An arginine on one helix of the target met the starting antibody through packing, a salt bridge and a hydrogen bond, amid a site of acidic and nonpolar side chains. The target was the T6SS transcription factor RovC-like DNA binding domain-containing protein from Alphaproteobacteria, and the binder was an Fv. All structures and outcomes here were computed, and none was tested experimentally.

Target sequence: MAKPQFLDEPPQDQQLTSYDREHMALYLRLLDAHRDGADWREAVQILFKLDPAVDPERCRKVHDAHLARAQWMTEHGYRELLGRDRPG

Starting design: VH: QVQLVQSGAEVKKPGASVKVSCKASGYTFTSYRAHWVRQAPGQGLEWMGYINPKNGDTKYAQNFQDRVTMTRDTSISTAYMELSRLRSDDTAVYYCARLERFSNYSRLFHYWGQGTTVTVSS VL: DIVMSQSPSSLSASVGDRVTITCKSSQSLVSVFPFMNALAWYQQKPGKSPKLLIYWSFLLESGVPDRFSGSGSGTDFTLTISSLQPEDFATYYCQQSLSGITFGQGTKLEIK

Computed backbone of the complex, before any changes:
Amino acid sequence: MAKPQFLDEPPQDQQLTSYDREHMALYLRLLDAHRDGADWREAVQILFKLDPAVDPERCRKVHDAHLARAQWMTEHGYRELLGRDRPG
Amino acid sequence: QVQLVQSGAEVKKPGASVKVSCKASGYTFTSYRAHWVRQAPGQGLEWMGYINPKNGDTKYAQNFQDRVTMTRDTSISTAYMELSRLRSDDTAVYYCARLERFSNYSRLFHYWGQGTTVTVSS
Amino acid sequence: DIVMSQSPSSLSASVGDRVTITCKSSQSLVSVFPFMNALAWYQQKPGKSPKLLIYWSFLLESGVPDRFSGSGSGTDFTLTISSLQPEDFATYYCQQSLSGITFGQGTKLEIK
């Protein structure tokens, strides 16, 4: 069976996960949308291809969980990608 | 589908001005900055600046700050770039370009107009 | 302004070759937010507009073949084509977006 493109919530970990590495582009665009003040409904429709009119509760959860992980990435995770331990 | 259609080629004398248009379709014009990039013959790409069509705010590259004016007409979804006091080294293809939605920090040009050739010769 | 320098200026190679193109910036491209390198690579064929290949130094744009890859950090960046194809004849540009936007002068890739 094909794997889903995303989970409703990213795995929570103190280190980068494989899910994080596979979804870095999504996280970066969520951060961009957030800093631009975009409506979360627009962000979820464009970035996750979900319809917020159909299941707004799930859409909000997916959006907020991924945005929270994306913000964690700016404080911790992306530094691992740029850090001294990165092979080169 | 996103489309950027530019005005036709221009031939100008040194000291004149040129105004290039870029008509947008397939998206909400006011939601995306319109960028301008030029390319002199046999040379690389040079970013000139952008306009935010929603409020008219602009940012210009330092090399063009005193000669470029970017405007827009939201009623016809058209961005304009005007370059004044033309010199022969302003001969170039001028492109309008747009970023993908939610890519402002990466500043990645996903959509480009077909280009407008401006020739400046005496 | 951040100056972007590419090398080589031009390059000839055969189909199937591994090709590397380098780009150097006059200052580090690591952004304060989100702490990634603000560097992109474009391909431009004669008479056509540029096409985005790679962004944030190593992320591949959708629809770009995986023979293209980007690497590097700080001031030194590399675009690699692992097995050159005939359609890869083009000029390649790096672009910084950390402070304003500037492009490298380009690397022209010619197929033998």

Binder residues are marked HC (heavy chain) or LC (light chain) and numbered sequentially along each chain; unmarked residues belong to the target. Initially, CDR-H3 covered the region around Arg29, Asp32 and Ile46, while the light chain lay against Met24, Leu28 and Tyr78.

The first round changed LC proline 34 to phenylalanine in CDR-L1, where the proline rested on Leu28 and Tyr78. Predicted affinity was essentially unchanged, and the starting design remained the running best. The new ring traded Tyr78 for Leu31, while LC Phe33 lost Leu31 and Thr74, suggesting that packing was merely redistributed.

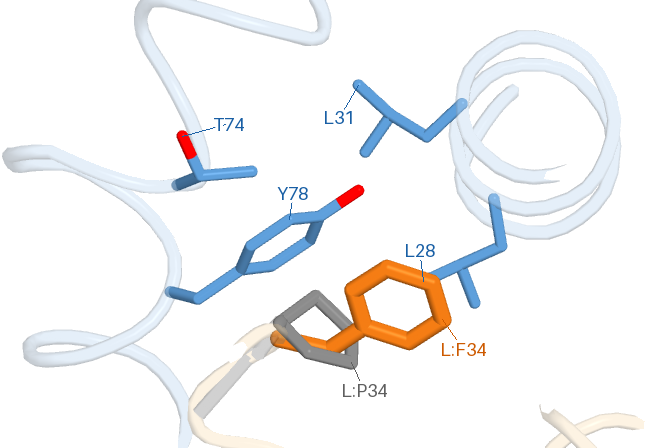
LC proline 34 to phenylalanine, with the old side chain gray, the new one orange, and target Leu28, Leu31, Thr74 and Tyr78 blue. Only one of the repeated predictions is pictured each time, with dashes for its possible hydrogen bonds; some don't hold up in repeat predictions, and the text doesn't count them.

Round two paired HC tyrosine 32 to histidine with LC phenylalanine 35 to asparagine. The tyrosine had no stable target contact; the phenylalanine lay against Thr74 and Arg79. The variant ranked about level and was not kept. The histidine also found no steady partner, while the asparagine hydrogen-bonded to the Thr74 backbone, perhaps offsetting the lost packing.

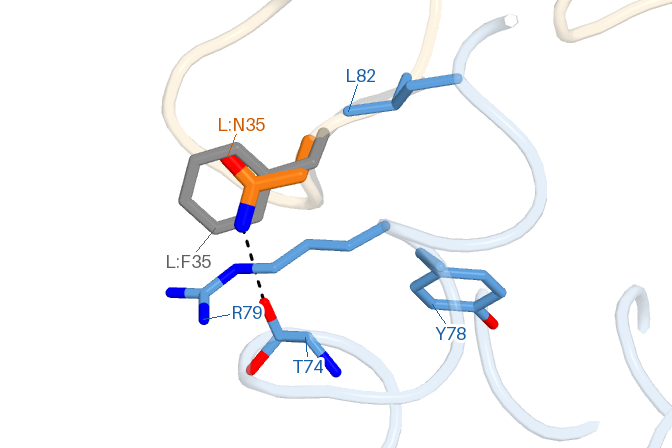
LC phenylalanine 35 to asparagine, beside Thr74, Tyr78 and Arg79.

Round three changed HC phenylalanine 102 to arginine. This CDR-H3 ring sat among Ala33, Ala38, Ala43, Ile46 and Leu47, bordered by Arg29, Asp32 and Glu42. Predicted affinity decreased sharply. The variant could not be placed reliably, plausibly because a largely nonpolar pocket accommodates charge poorly.

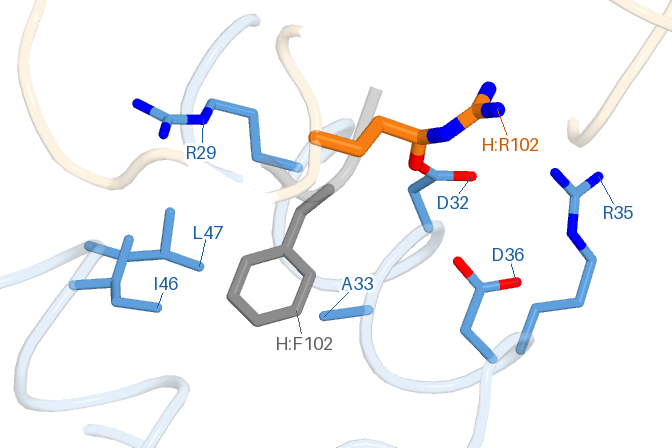
HC phenylalanine 102 to arginine, with Arg29, Asp32, Ile46 and Leu47.

Round four combined HC serine 103 to glutamine, HC arginine 107 to lysine, LC proline 34 to asparagine and LC phenylalanine 35 to asparagine. The serine grazed Arg29 and Asp32, the arginine had no steady partner, and the LC pair covered Leu28, Thr74, Tyr78 and Arg79. This design ranked higher and became the running best. HC Gln103 packed against Arg29, LC Asn34 retained Leu28, and LC Asn35 bonded to the Thr74 backbone; HC Lys107 made no lasting contact. The longer glutamine may have helped, but no replacement could be credited individually.

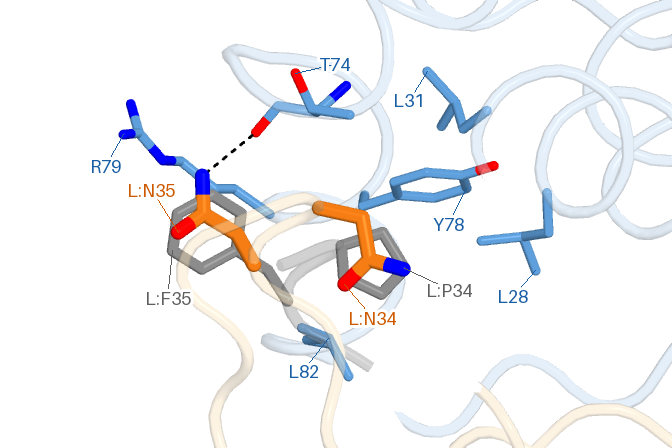
LC proline 34 and LC phenylalanine 35, each to asparagine, near Leu28, Thr74 and Tyr78.

In round five, HC tyrosine 105 to asparagine accompanied LC phenylalanine 33 to threonine. The tyrosine lay across Asp32, Arg35 and Asp36, hydrogen-bonding to the last, and the phenylalanine leaned on Arg35. The variant was predicted to bind more weakly. The asparagine bonded to Asp32 and still met Arg35, but the threonine only brushed the target. Removing both rings from around Arg35 may have been the cost.

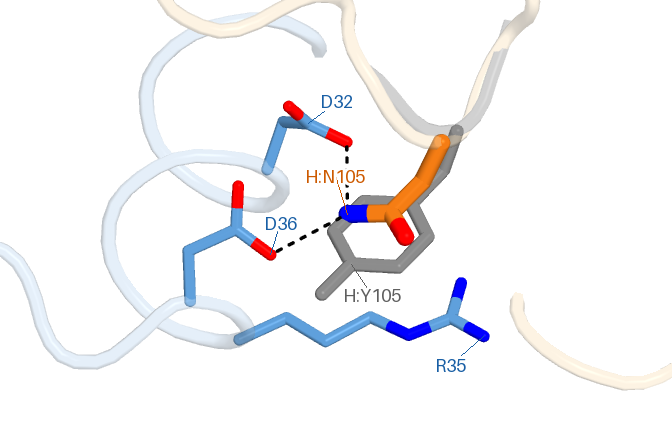
HC tyrosine 105 to asparagine, with Asp32, Arg35 and Asp36.

Round six changed HC phenylalanine 102 to valine in the nonpolar pocket, and LC phenylalanine 58 to leucine where CDR-L2 met Met24, Leu81 and Leu82. The design ranked far lower. No dependable pose emerged; both replacements were hydrophobic but smaller, so either might have left space unfilled.

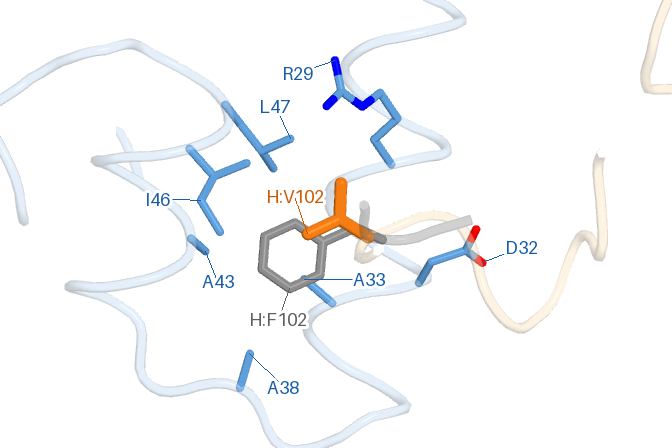
HC phenylalanine 102 to valine, among Ala33, Ala38, Ile46 and Leu47.

Round seven changed HC serine 106 to tyrosine, at a position that just reached Asp32. Predicted affinity decreased. Yet the tyrosine hydrogen-bonded to Arg35, and the neighbouring loop backbone gained bonds to Asp32. These contacts did not explain the loss, although the added bulk may have strained the loop.

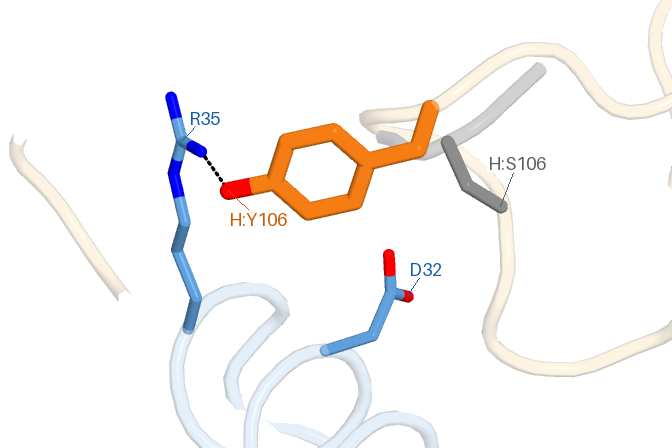
HC serine 106 to tyrosine, beside Asp32 and Arg35.

Round eight joined HC tyrosine 105 to arginine with LC asparagine 34 to valine. The tyrosine spanned Asp32, Arg35 and Asp36, and the asparagine touched Leu28. Expected binding stayed about the same, and neither replacement was retained. The arginine formed salt bridges with both aspartates but approached the positive Arg35, possibly cancelling the benefit. The valine added packing against Tyr78.

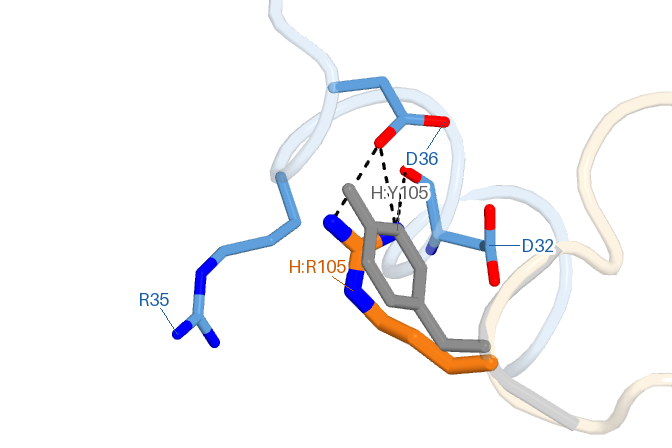
HC tyrosine 105 to arginine, with Asp32, Arg35 and Asp36.

Round nine brought together HC phenylalanine 102 to histidine, HC asparagine 104 to tyrosine, LC tryptophan 56 to proline and LC serine 57 to alanine. The original residues respectively filled the pocket, bonded to Asp36, covered Leu28 and skimmed Leu82. The result was expected to be a much weaker binder. Its placement was uncertain; a more polar ring in the pocket and the missing tryptophan were both plausible causes.

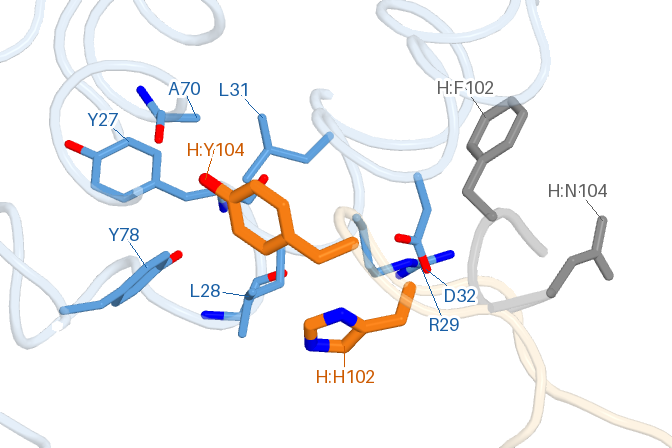
HC phenylalanine 102 to histidine and HC asparagine 104 to tyrosine, overlaid on the earlier design's pose, with Leu28, Arg29 and Asp32.

Round ten changed LC asparagine 34 to proline and LC asparagine 35 to proline, replacing the partners of Leu28 and the Thr74 backbone. The ranking hardly moved, so the asparagines stayed. Both prolines reached Tyr78 while maintaining contact with Leu28 and Thr74 respectively, so nonpolar packing apparently substituted for the hydrogen bond.

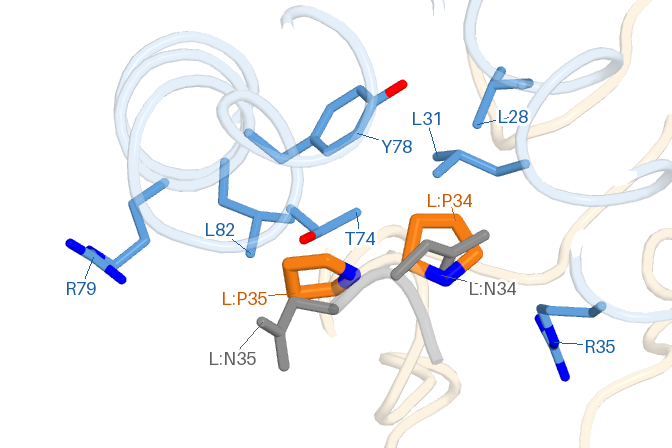
LC asparagines 34 and 35, each to proline, near Leu28, Thr74 and Tyr78.

Round eleven changed only HC tyrosine 105 to threonine, removing the ring over Asp32, Arg35 and Asp36. Predicted affinity held steady, and the running best stood. The threonine bonded to Asp32 through both backbone and side chain, suggesting that polar contacts could stand in for this ring.

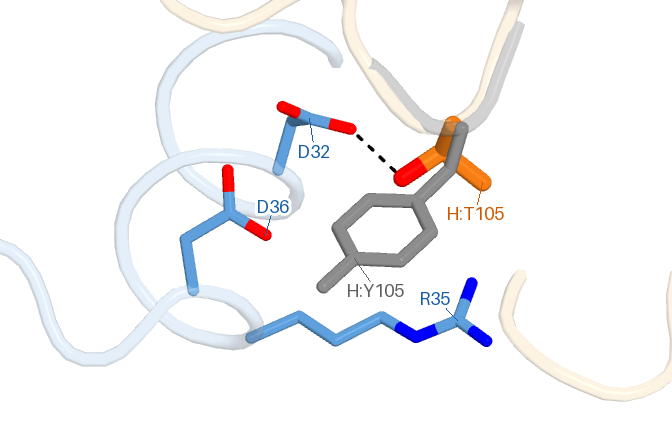
HC tyrosine 105 to threonine, with Asp32, Arg35 and Asp36.

Round twelve coupled LC asparagine 35 to serine with LC methionine 36 to tryptophan. The asparagine bonded to the Thr74 backbone, and the methionine nestled against Leu28 and Tyr78. The variant was predicted to bind far more weakly. No trustworthy arrangement was found. The rigid indole may have been too large for the methionine's space, though the serine could also have contributed.

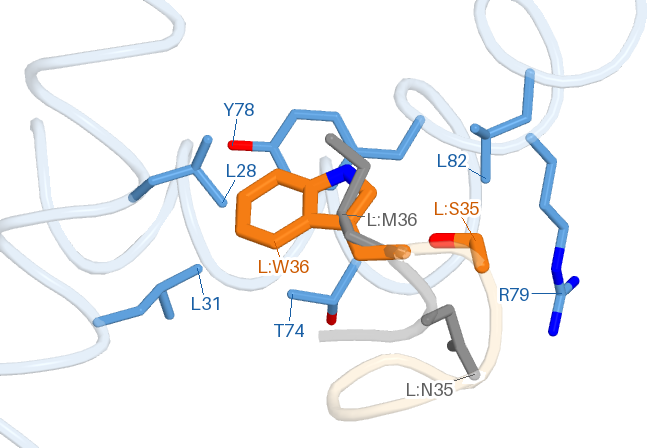
LC asparagine 35 to serine and LC methionine 36 to tryptophan, overlaid on the earlier design's pose, with Leu28, Thr74 and Tyr78.

Round thirteen changed HC serine 106 to alanine, at the glancing contact with Asp32. Predicted affinity increased, and the alanine was carried forward. It touched Asp32 just as lightly, so contacts offered no explanation. Taken with the tyrosine result, this suggested that a small nonpolar residue suited the loop.

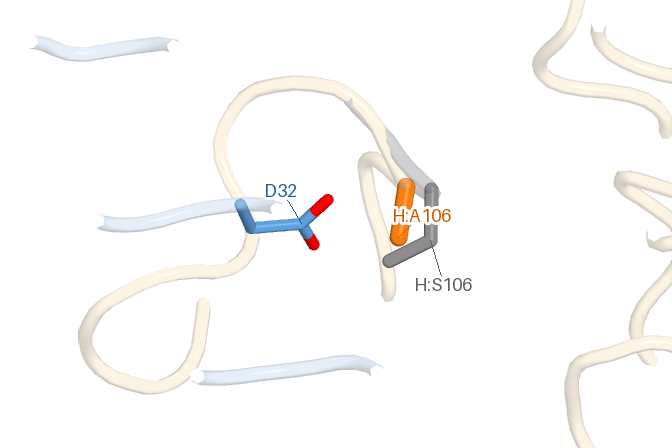
HC serine 106 to alanine, beside Asp32.

Round fourteen combined HC asparagine 104 to serine with HC tyrosine 105 to arginine; both original residues hydrogen-bonded to Asp36. The pair ranked lower than the running best. The serine retained that bond and both backbones engaged Asp32, but the arginine now sat near Arg35 without salt bridges, perhaps leaving the repulsion uncompensated.

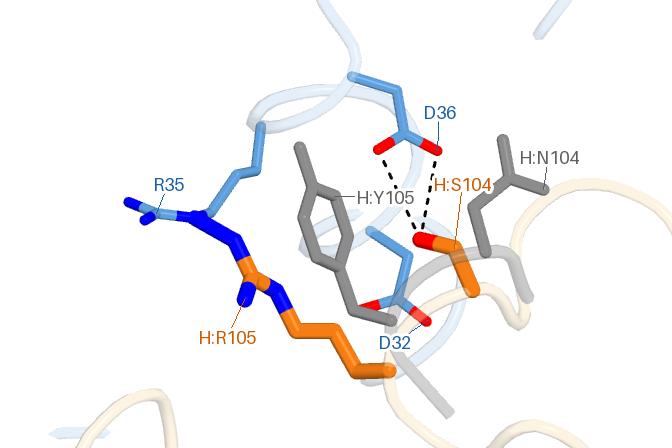
HC asparagine 104 to serine and HC tyrosine 105 to arginine, with Asp32, Arg35 and Asp36.

Round fifteen changed HC arginine 101 to lysine, LC asparagine 34 to glutamate, LC asparagine 35 to aspartate and LC leucine 59 to threonine. The arginine formed a salt bridge with Glu42, lay on Ile46 and bonded to Arg29 through its backbone; the LC residues touched Leu28, Thr74 and Met24 respectively. Predicted affinity decreased greatly. With no reliable pose, the cause was unclear, but new charges beside nonpolar surface and loss of the guanidinium group were candidates.

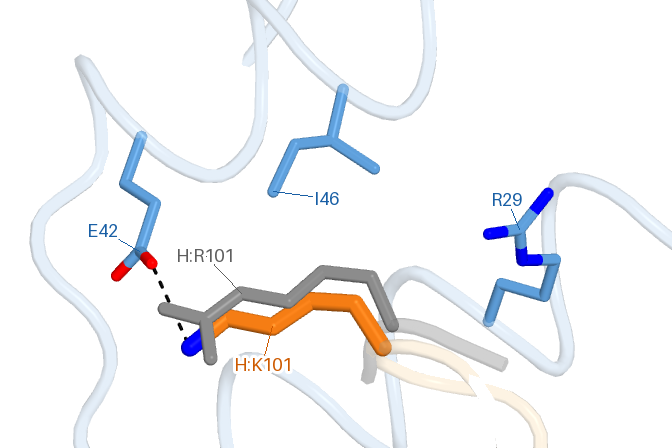
HC arginine 101 to lysine, with Arg29, Glu42 and Ile46.

In round sixteen, HC asparagine 104 to serine came alone, altering a hydrogen-bond partner of Asp36. This was expected to be a weaker binder. The serine bonded to both Asp32 and Asp36, so the loss was not evident from its contacts; the longer amide may have offered better geometry. This replacement could therefore also have accounted for round fourteen.

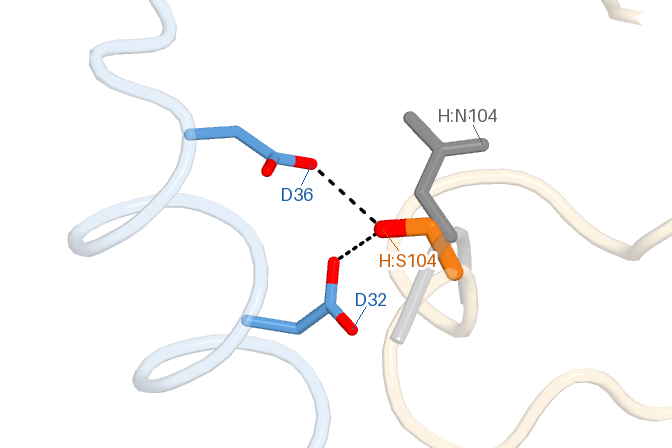
HC asparagine 104 to serine, beside Asp32 and Asp36.

Round seventeen paired LC valine 30 to leucine with LC methionine 36 to leucine. The valine had no persistent target contact, while the methionine met Leu28 and Tyr78. The design was predicted to bind more tightly, and both replacements were kept. LC Leu36 had the same partners and LC Leu30 still had none, so a snugger fit or steadier loop was possible, but neither was established.

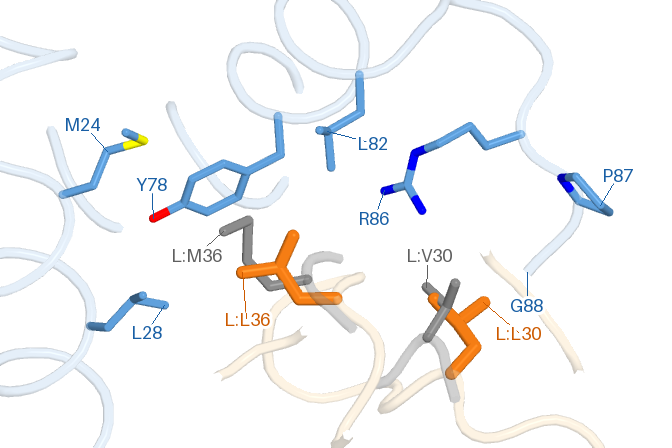
LC valine 30 and LC methionine 36, each to leucine, with Met24, Leu28, Tyr78 and Leu82.

That design was the best overall, carrying HC Gln103, HC Ala106, HC Lys107, LC Leu30, LC Asn34, LC Asn35 and LC Leu36. It ranked far higher than the start, although its interface was predicted with only moderate confidence.

Final design: VH: QVQLVQSGAEVKKPGASVKVSCKASGYTFTSYRAHWVRQAPGQGLEWMGYINPKNGDTKYAQNFQDRVTMTRDTSISTAYMELSRLRSDDTAVYYCARLERFQNYAKLFHYWGQGTTVTVSS VL: DIVMSQSPSSLSASVGDRVTITCKSSQSLLSVFNNLNALAWYQQKPGKSPKLLIYWSFLLESGVPDRFSGSGSGTDFTLTISSLQPEDFATYYCQQSLSGITFGQGTKLEIK

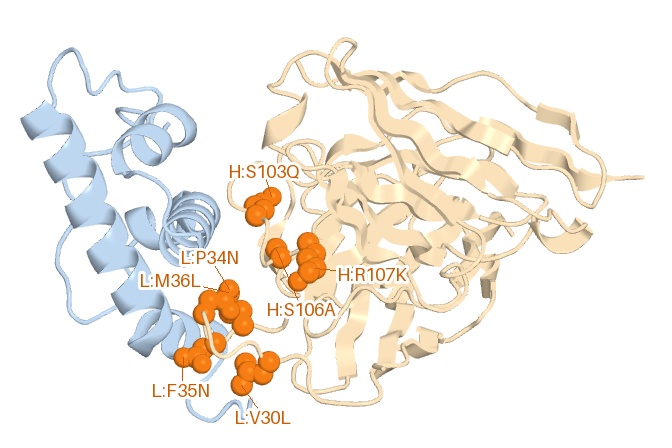
The final complex, with the target pale blue, the binder pale orange and side chains that differ from the start as orange spheres.

Overall, the predictions favored a CDR-H3 with HC Phe102 in the pocket by Ile46 and Leu47, supported by complementary charges: HC Glu100 opposite Arg29 and HC Arg101 opposite Glu42. They preferred asparagine over serine at HC 104, facing Asp36, and alanine at HC 106. Across Met24, Leu28 and Tyr78, the favored designs kept hydrophobic cover, ultimately from LC Leu36, LC Trp56, LC Phe58 and LC Leu59, though none was varied alone. HC 105, LC 34 and LC 35 tolerated several chemistries. The predictions argued against replacing HC Phe102 or placing a bulky ring at HC 106 and, less certainly, against tryptophan at LC 36 or acids at LC 34 and LC 35. Extra hydrogen bonds around Asp32 did not by themselves raise predicted affinity.